User: The target is a haloacid dehalogenase from Methylococcaceae, possibly a single domain of it, and the binder is a nanobody.

Target sequence: MPFSAVLFDMDGLVLDTESTYCQAWQQAAARMGHYLSDSFCRSLSGLHHQAIDAKLQDACGADFDIQAFNRRAGACWRERVTTDGIPVKPGVAELLAYLEARQIPFALATNSRAANAQECLALAGLAGAFKVLVGRDDVAAGKPSPDVFLRAAALLQTPIHACWVLEDSLIGIMAAHSAGAFPVLVPSGSPVETQALALCAMMRPDLSAVLATIRAEFAHR

Starting nanobody: QVKLEESGGGSVQTGGSLRLTCAASGRDSVFVNMGWFRQAPGKEREFVSGILRFGGKTGYADSVKGRFTISRDNAKNTVDLQMNSLKPEDTAIYYCAATNRGRVRKSESAYDYWGQGTQVTVSS

Predicted starting complex, target first:
Amino acid sequence: MPFSAVLFDMDGLVLDTESTYCQAWQQAAARMGHYLSDSFCRSLSGLHHQAIDAKLQDACGADFDIQAFNRRAGACWRERVTTDGIPVKPGVAELLAYLEARQIPFALATNSRAANAQECLALAGLAGAFKVLVGRDDVAAGKPSPDVFLRAAALLQTPIHACWVLEDSLIGIMAAHSAGAFPVLVPSGSPVETQALALCAMMRPDLSAVLATIRAEFAHR
Amino acid sequence: QVKLEESGGGSVQTGGSLRLTCAASGRDSVFVNMGWFRQAPGKEREFVSGILRFGGKTGYADSVKGRFTISRDNAKNTVDLQMNSLKPEDTAIYYCAATNRGRVRKSESAYDYWGQGTQVTVSS
């Protein structure tokens, strides 16, 4: 399937930000006298902050100071990622190298604010890897609105229907589908949401499998 | 599987130079962060130098700053360590290491993949 550009999600696709949030939450809770299991922390990822706060209150009790926790979690997260960095997902560096060698345009399109996304990329050792980046603050509405992907395609001077979008989330796949792009689902966890499978044009287990697909398509002429 | 293969080791007199090369090959063999560690006889493995694929950031142990230069060739998927003004205390097995963590880290536990090592011997 020929394409002209690749649009990347950031969280859960390029960067393993979920594990950094879970580690920070566990540390902040421990400093407040509470233990959060790995499975509980992972269940919080992707939820709206109000739902996260409610689940934490339920787990930690009526006297749990959720405002203090949120401040401490933010501080813990920054301390940990400035020390350890943010892990890059497997296959990312190889896919980026391939796209660069083939001169295939690519961009980052994220629900994060642009400045925060640039900082996360720097913490991951990817400073300068994405010459085109669209953050939440560059558009009127975030995912599941198509705006970030439409903006990214326009900046690459590429029609949206010729863009592959690599996404790990339902709201990201919805945004890509609504934009008229080619949504490629690359799940960051299990089970995979049924609605995301229904809306994606292709599913691959990781970016190494995406790259293998791309190489195979261009090997046949 | 990923393979990291070192070359360029050998013997040299004090004040001499050597150039080490690490070639990465195999599935998923392009890393954000590659570097060199060394282990002298009877000592723990220690950081020498590291380089990020993007942004050009490098790091060096204090003991080698100004004498060693790390560089990368993205087309060949290799990382080189140019070692100048070699001293007897530089004698060690030199190991290539790689990770997808984006900071040049001095701890060996931060690196996921390792080469077999190449011997460097600096005689008086």

Where does the nanobody sit?

Advisor: It is modelled on a patch of helices and loops formed mainly by target residues 81–97, 123–129 and 206–209. The patch mixes nonpolar side chains with the acidic D84, E94 and D206. All structures and changes in binding here come from computation, not measurement. Numbering runs sequentially along each chain and follows no antibody scheme.

User: Call the best design so far the template, beginning with that nanobody. What does R53→G in CDR2 do?

Advisor: It is predicted to diminish binding. R53 only grazes the target's A97, yet with glycine the nanobody has no reliable placement. So light a contact hardly explains this, though glycine may loosen the loop.

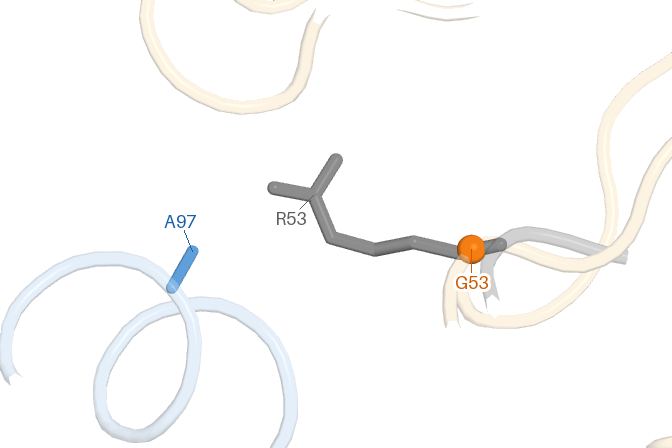
R53→G near target A97, with the old side chain in gray, the new residue in orange and the target in blue. Here and below, any dashes link polar atoms that lie close in one sampled model; the text counts only contacts that most of the models share.

User: What about N100→D in CDR3?

Advisor: This design is predicted to bind more weakly. The backbone of N100 hydrogen bonds to that of target V88, while the aspartate version cannot be placed with confidence. The side chains are similar in size, so the cost may come from putting a charge beside a nonpolar surface.

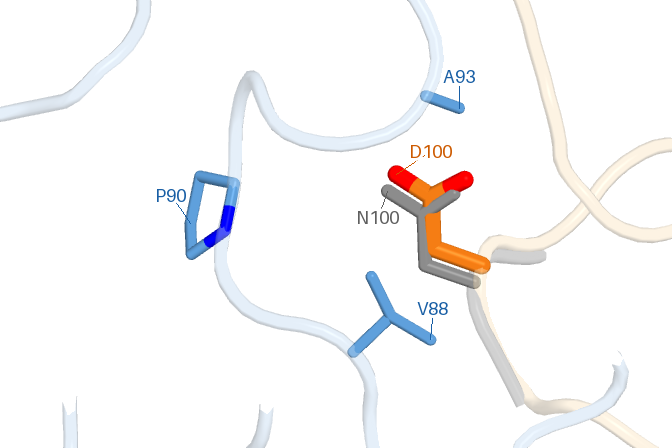
N100→D with target V88, P90 and A93.

User: And R53→P + R103→Y?

Advisor: The pair is predicted to bind far worse. In the template, R53 brushes target A97, and CDR3's R103 lies against target T82 and G85, hydrogen bonding to the T82 backbone. No dependable pose emerges after the mutations. Proline could distort CDR2 and tyrosine could forfeit the hydrogen bond, but their effects cannot be separated.

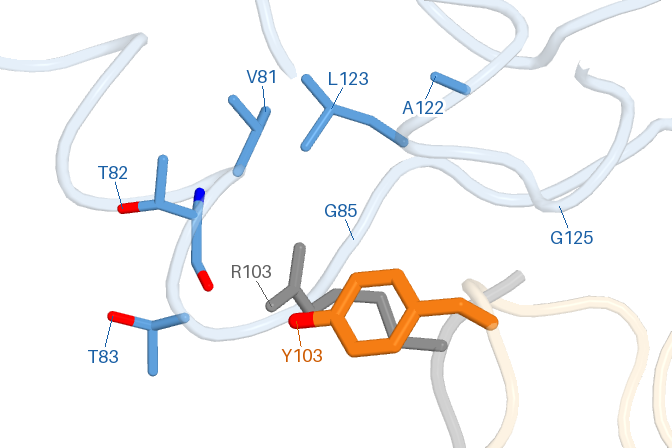
R103→Y among target residues including T82, G85 and L123.

User: How does R53→Y + A110→T fare?

Advisor: It is predicted to bind more tightly and becomes the template. Y53 rests against target A97, which arginine only skimmed, and the neighboring F54 gains contact with target A93. Position 110 in CDR3 has no steady contact before or after. An aromatic ring plausibly suits the small nonpolar A97, although neither mutation is tested alone.

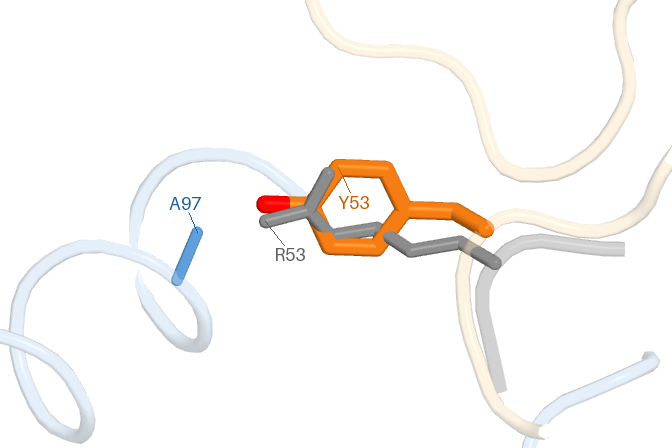
R53→Y beside target A97.

User: What happens with N100→L?

Advisor: The design is far inferior by the score. Leucine keeps the backbone hydrogen bond to target V88, but it leans on target P90, whereas this template's asparagine nestles against V88. The nanobody's V32 also loses target G125. The branched side chain may shift how the loops sit.

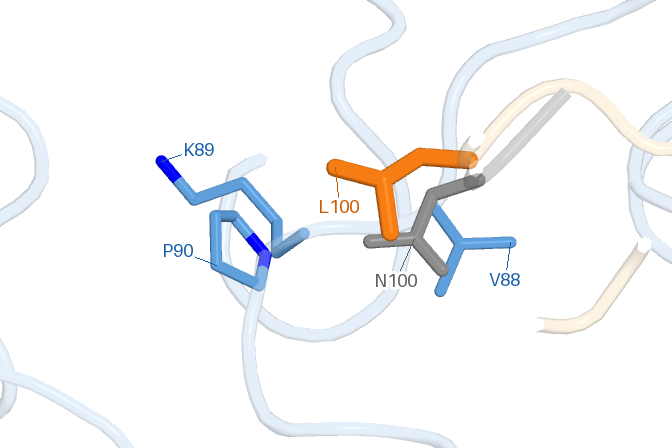
N100→L with target V88, K89 and P90.

User: What about L52→F + F54→Q in CDR2?

Advisor: Together they are predicted to diminish binding sharply. L52 just reaches target G125, while F54 fits against target A93, L96, L126 and A129. The mutant has no trustworthy pose. Polar glutamine seems a poor match for that hydrophobic patch, but the added bulk at 52 may also contribute.

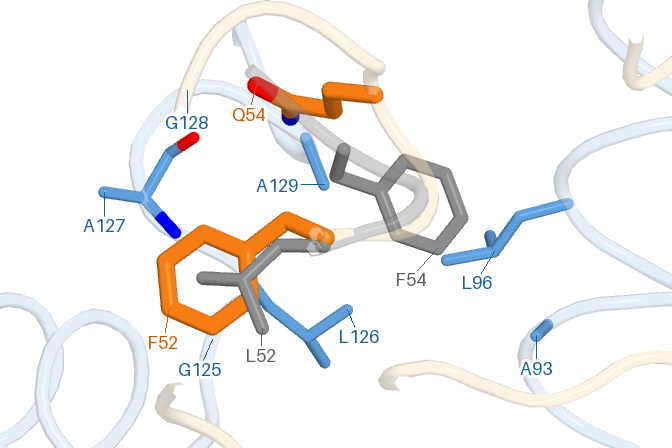
L52→F + F54→Q laid onto the template's pose, with target residues including A93, L96, G125 and L126.

User: And V32→A in CDR1?

Advisor: It is predicted to bind much more weakly. V32 touches target V88 and G125, and with alanine the nanobody's placement becomes uncertain. Trimming the valine probably leaves a gap in the nonpolar packing.

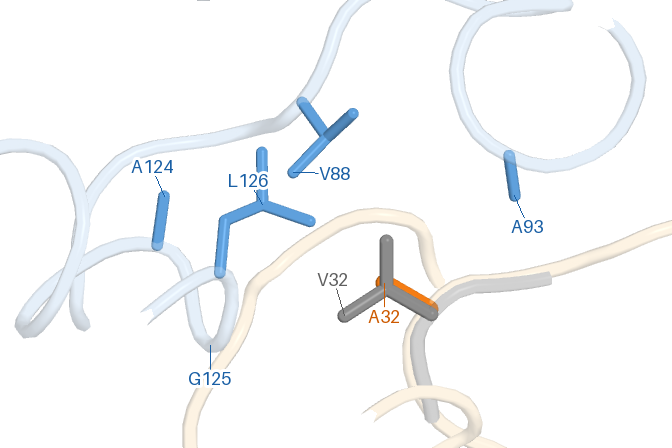
V32→A with target V88, A93, A124, G125 and L126.

User: What does L52→M do?

Advisor: That design is inferior by the score. Methionine settles against target G125, which leucine scarcely reaches, so the contacts do not explain the loss.

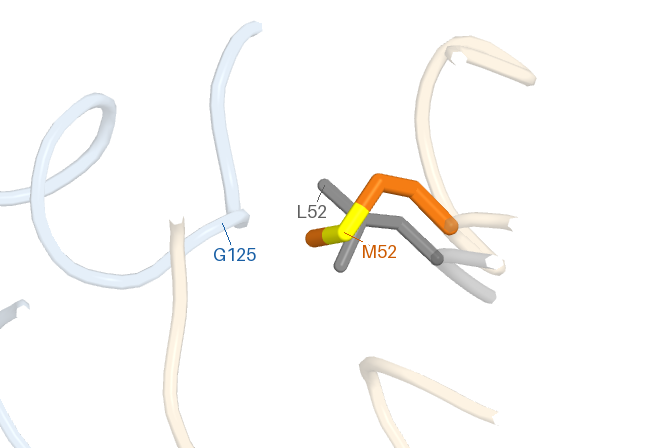
L52→M beside target G125.

User: How about F54→L + R103→Y?

Advisor: This combination is predicted to bind far worse. The template's F54 covers target A93, L96, L126 and A129, while its R103 only skirts target residues 81–85 and L123. The new design cannot be placed reliably. Leucine may be too small to replace the ring, but R103→Y appears in an earlier large loss too, so either could be responsible.

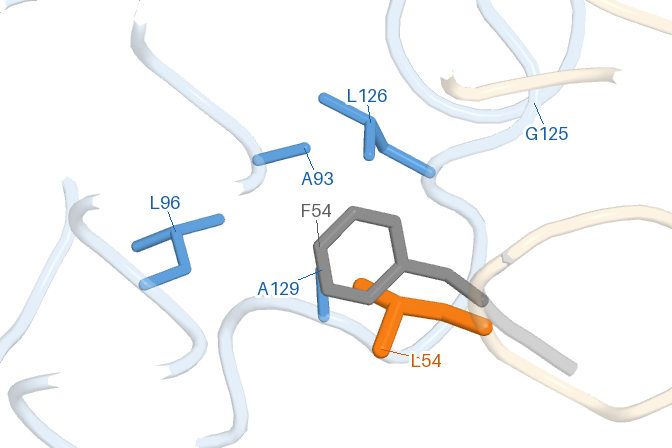
F54→L with target A93, L96, G125, L126 and A129.

User: What comes of D28→M in CDR1?

Advisor: It is predicted to boost binding and is carried forward. D28 hydrogen bonds to target S208 but sits close to target E94, another negative charge. Methionine gives up that bond and lies against target P90. The nanobody also gains hydrogen bonds from S29 to target E94 and between the backbones of G102 and target A124. Trading repulsion for nonpolar contact is a likely reason for the gain.

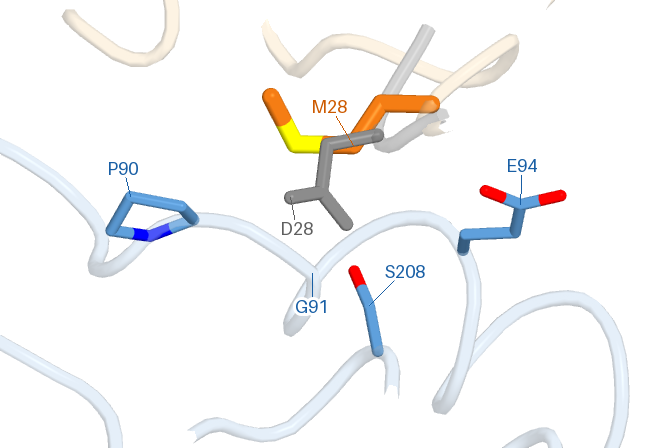
D28→M with target P90, G91, E94 and S208.

User: And N100→Y?

Advisor: By the score, it is far inferior to the template. Like leucine, tyrosine retains the backbone bond to target V88 while moving its packing from V88 to P90. The nanobody's M28 picks up target D206 and S208, but S29 loses its hydrogen bonds to target E94 and V32 leaves target G125. Extra bulk at 100 seems to displace CDR1.

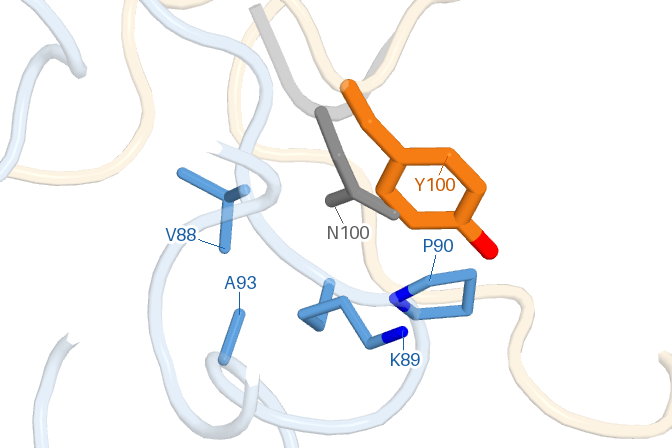
N100→Y with target V88, K89, P90 and A93.

User: What about V30→N in CDR1?

Advisor: The mutation is predicted to diminish binding greatly. V30 sits against target A93, E94 and A97 along a helix, and the asparagine design finds no convincing pose. A polar amide there would probably shed water without gaining hydrogen bonds in return.

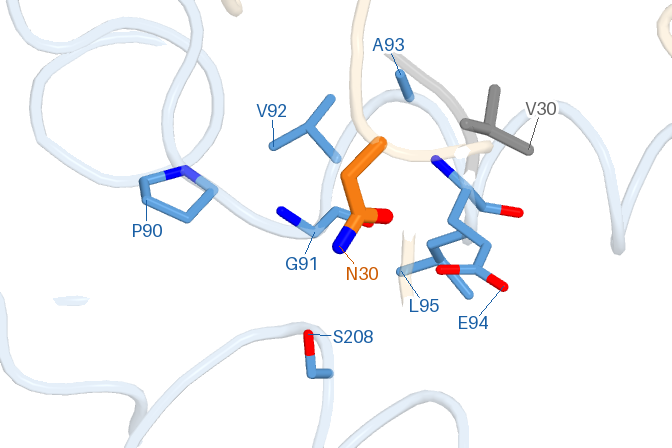
V30→N laid onto the template's pose, with target residues including P90, A93 and E94.

User: How does K106→P in CDR3 fare?

Advisor: It is predicted to bind better, making it the new template. Lysine has no lasting contact, whereas proline rests on target D84. In CDR1, R27 gains a hydrogen bond to target S208, and M28 meets target G91 and S208. Proline may stiffen CDR3 in a suitable shape. The nanobody loses the S29 bonds to target E94 and the V32 contact with target G125, which suggests that neither is essential.

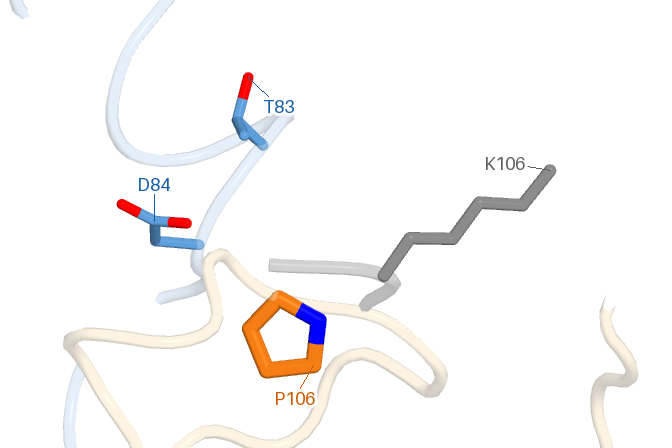
K106→P near target T83 and D84, with the previous nanobody laid onto the new pose.

User: What does N33→T in CDR1 do?

Advisor: It is predicted to bind about equally well, and the template stays. Neither residue touches the target consistently. The nanobody's P106 loses contact with target D84 at no evident cost, hinting that proline acts more through loop shape.

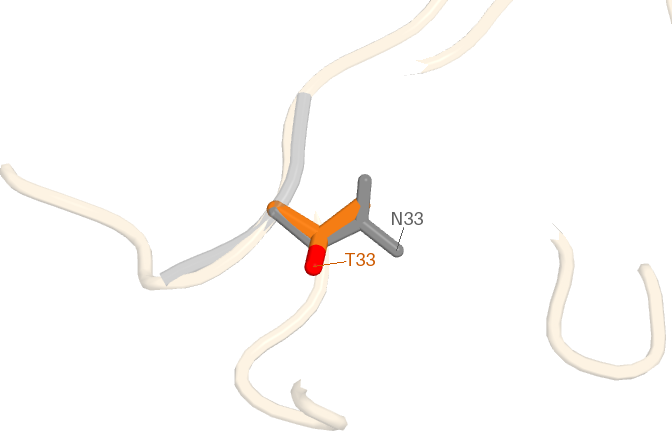
N33→T, with no target residue close enough to draw.

User: And G55→N + P106→F?

Advisor: This design is predicted to bind more weakly. Position 55 in CDR2 makes no steady contact either way, and F106 touches target D84 as proline does. The nanobody's S29 regains its bonds to target E94 and V30 meets target A97, but R27 and M28 lose target S208, and R101 loses target D84. Replacing either glycine or proline could alter a loop's shape, so the cause remains open.

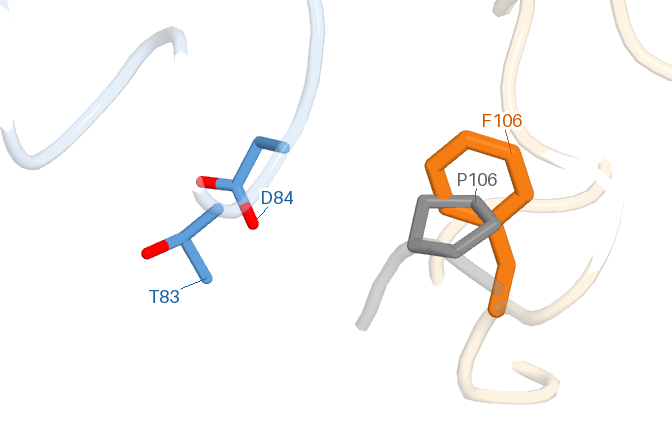
P106→F with target T83 and D84.

User: Which design is best overall?

Advisor: The one carrying D28→M + R53→Y + K106→P + A110→T. It is predicted to bind far more tightly than the starting nanobody, and its interface is modelled with confidence.

Final nanobody: QVKLEESGGGSVQTGGSLRLTCAASGRMSVFVNMGWFRQAPGKEREFVSGILYFGGKTGYADSVKGRFTISRDNAKNTVDLQMNSLKPEDTAIYYCAATNRGRVRPSESTYDYWGQGTQVTVSS

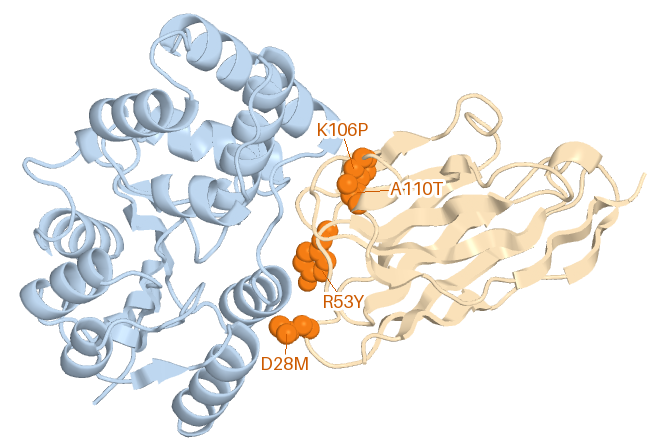
The final complex, with the target in pale blue, the nanobody in pale orange and the mutated side chains as orange spheres.

User: What does this target want from a binder?

Advisor: The predictions favor nonpolar side chains across the middle of the site. In CDR1, that means M28 on target P90 and G91, V30 on target A93 and E94, and V32 on target V88. In CDR2 they favor aromatic rings, Y53 on target A97 and F54 on target A93, L96 and L126, though the evidence for both comes from paired mutations. At nanobody position 100, a compact, neutral asparagine fares best, lying against target V88 while their backbones hydrogen bond.

The edges are more polar. The nanobody's R27 forms a salt bridge with target D206 and a hydrogen bond with target S208. Its R101 and R103 hydrogen bond to the target backbone at G85 and T82, respectively. Target D84 hydrogen bonds with the nanobody's S107 and is flanked by P106 and T110, with the proline probably steadying CDR3.

The predictions disfavor a negative charge near target E94, a polar residue at nanobody position 30, a smaller one at 32, methionine at 52, glycine at 53, and an acidic or bulkier residue at 100.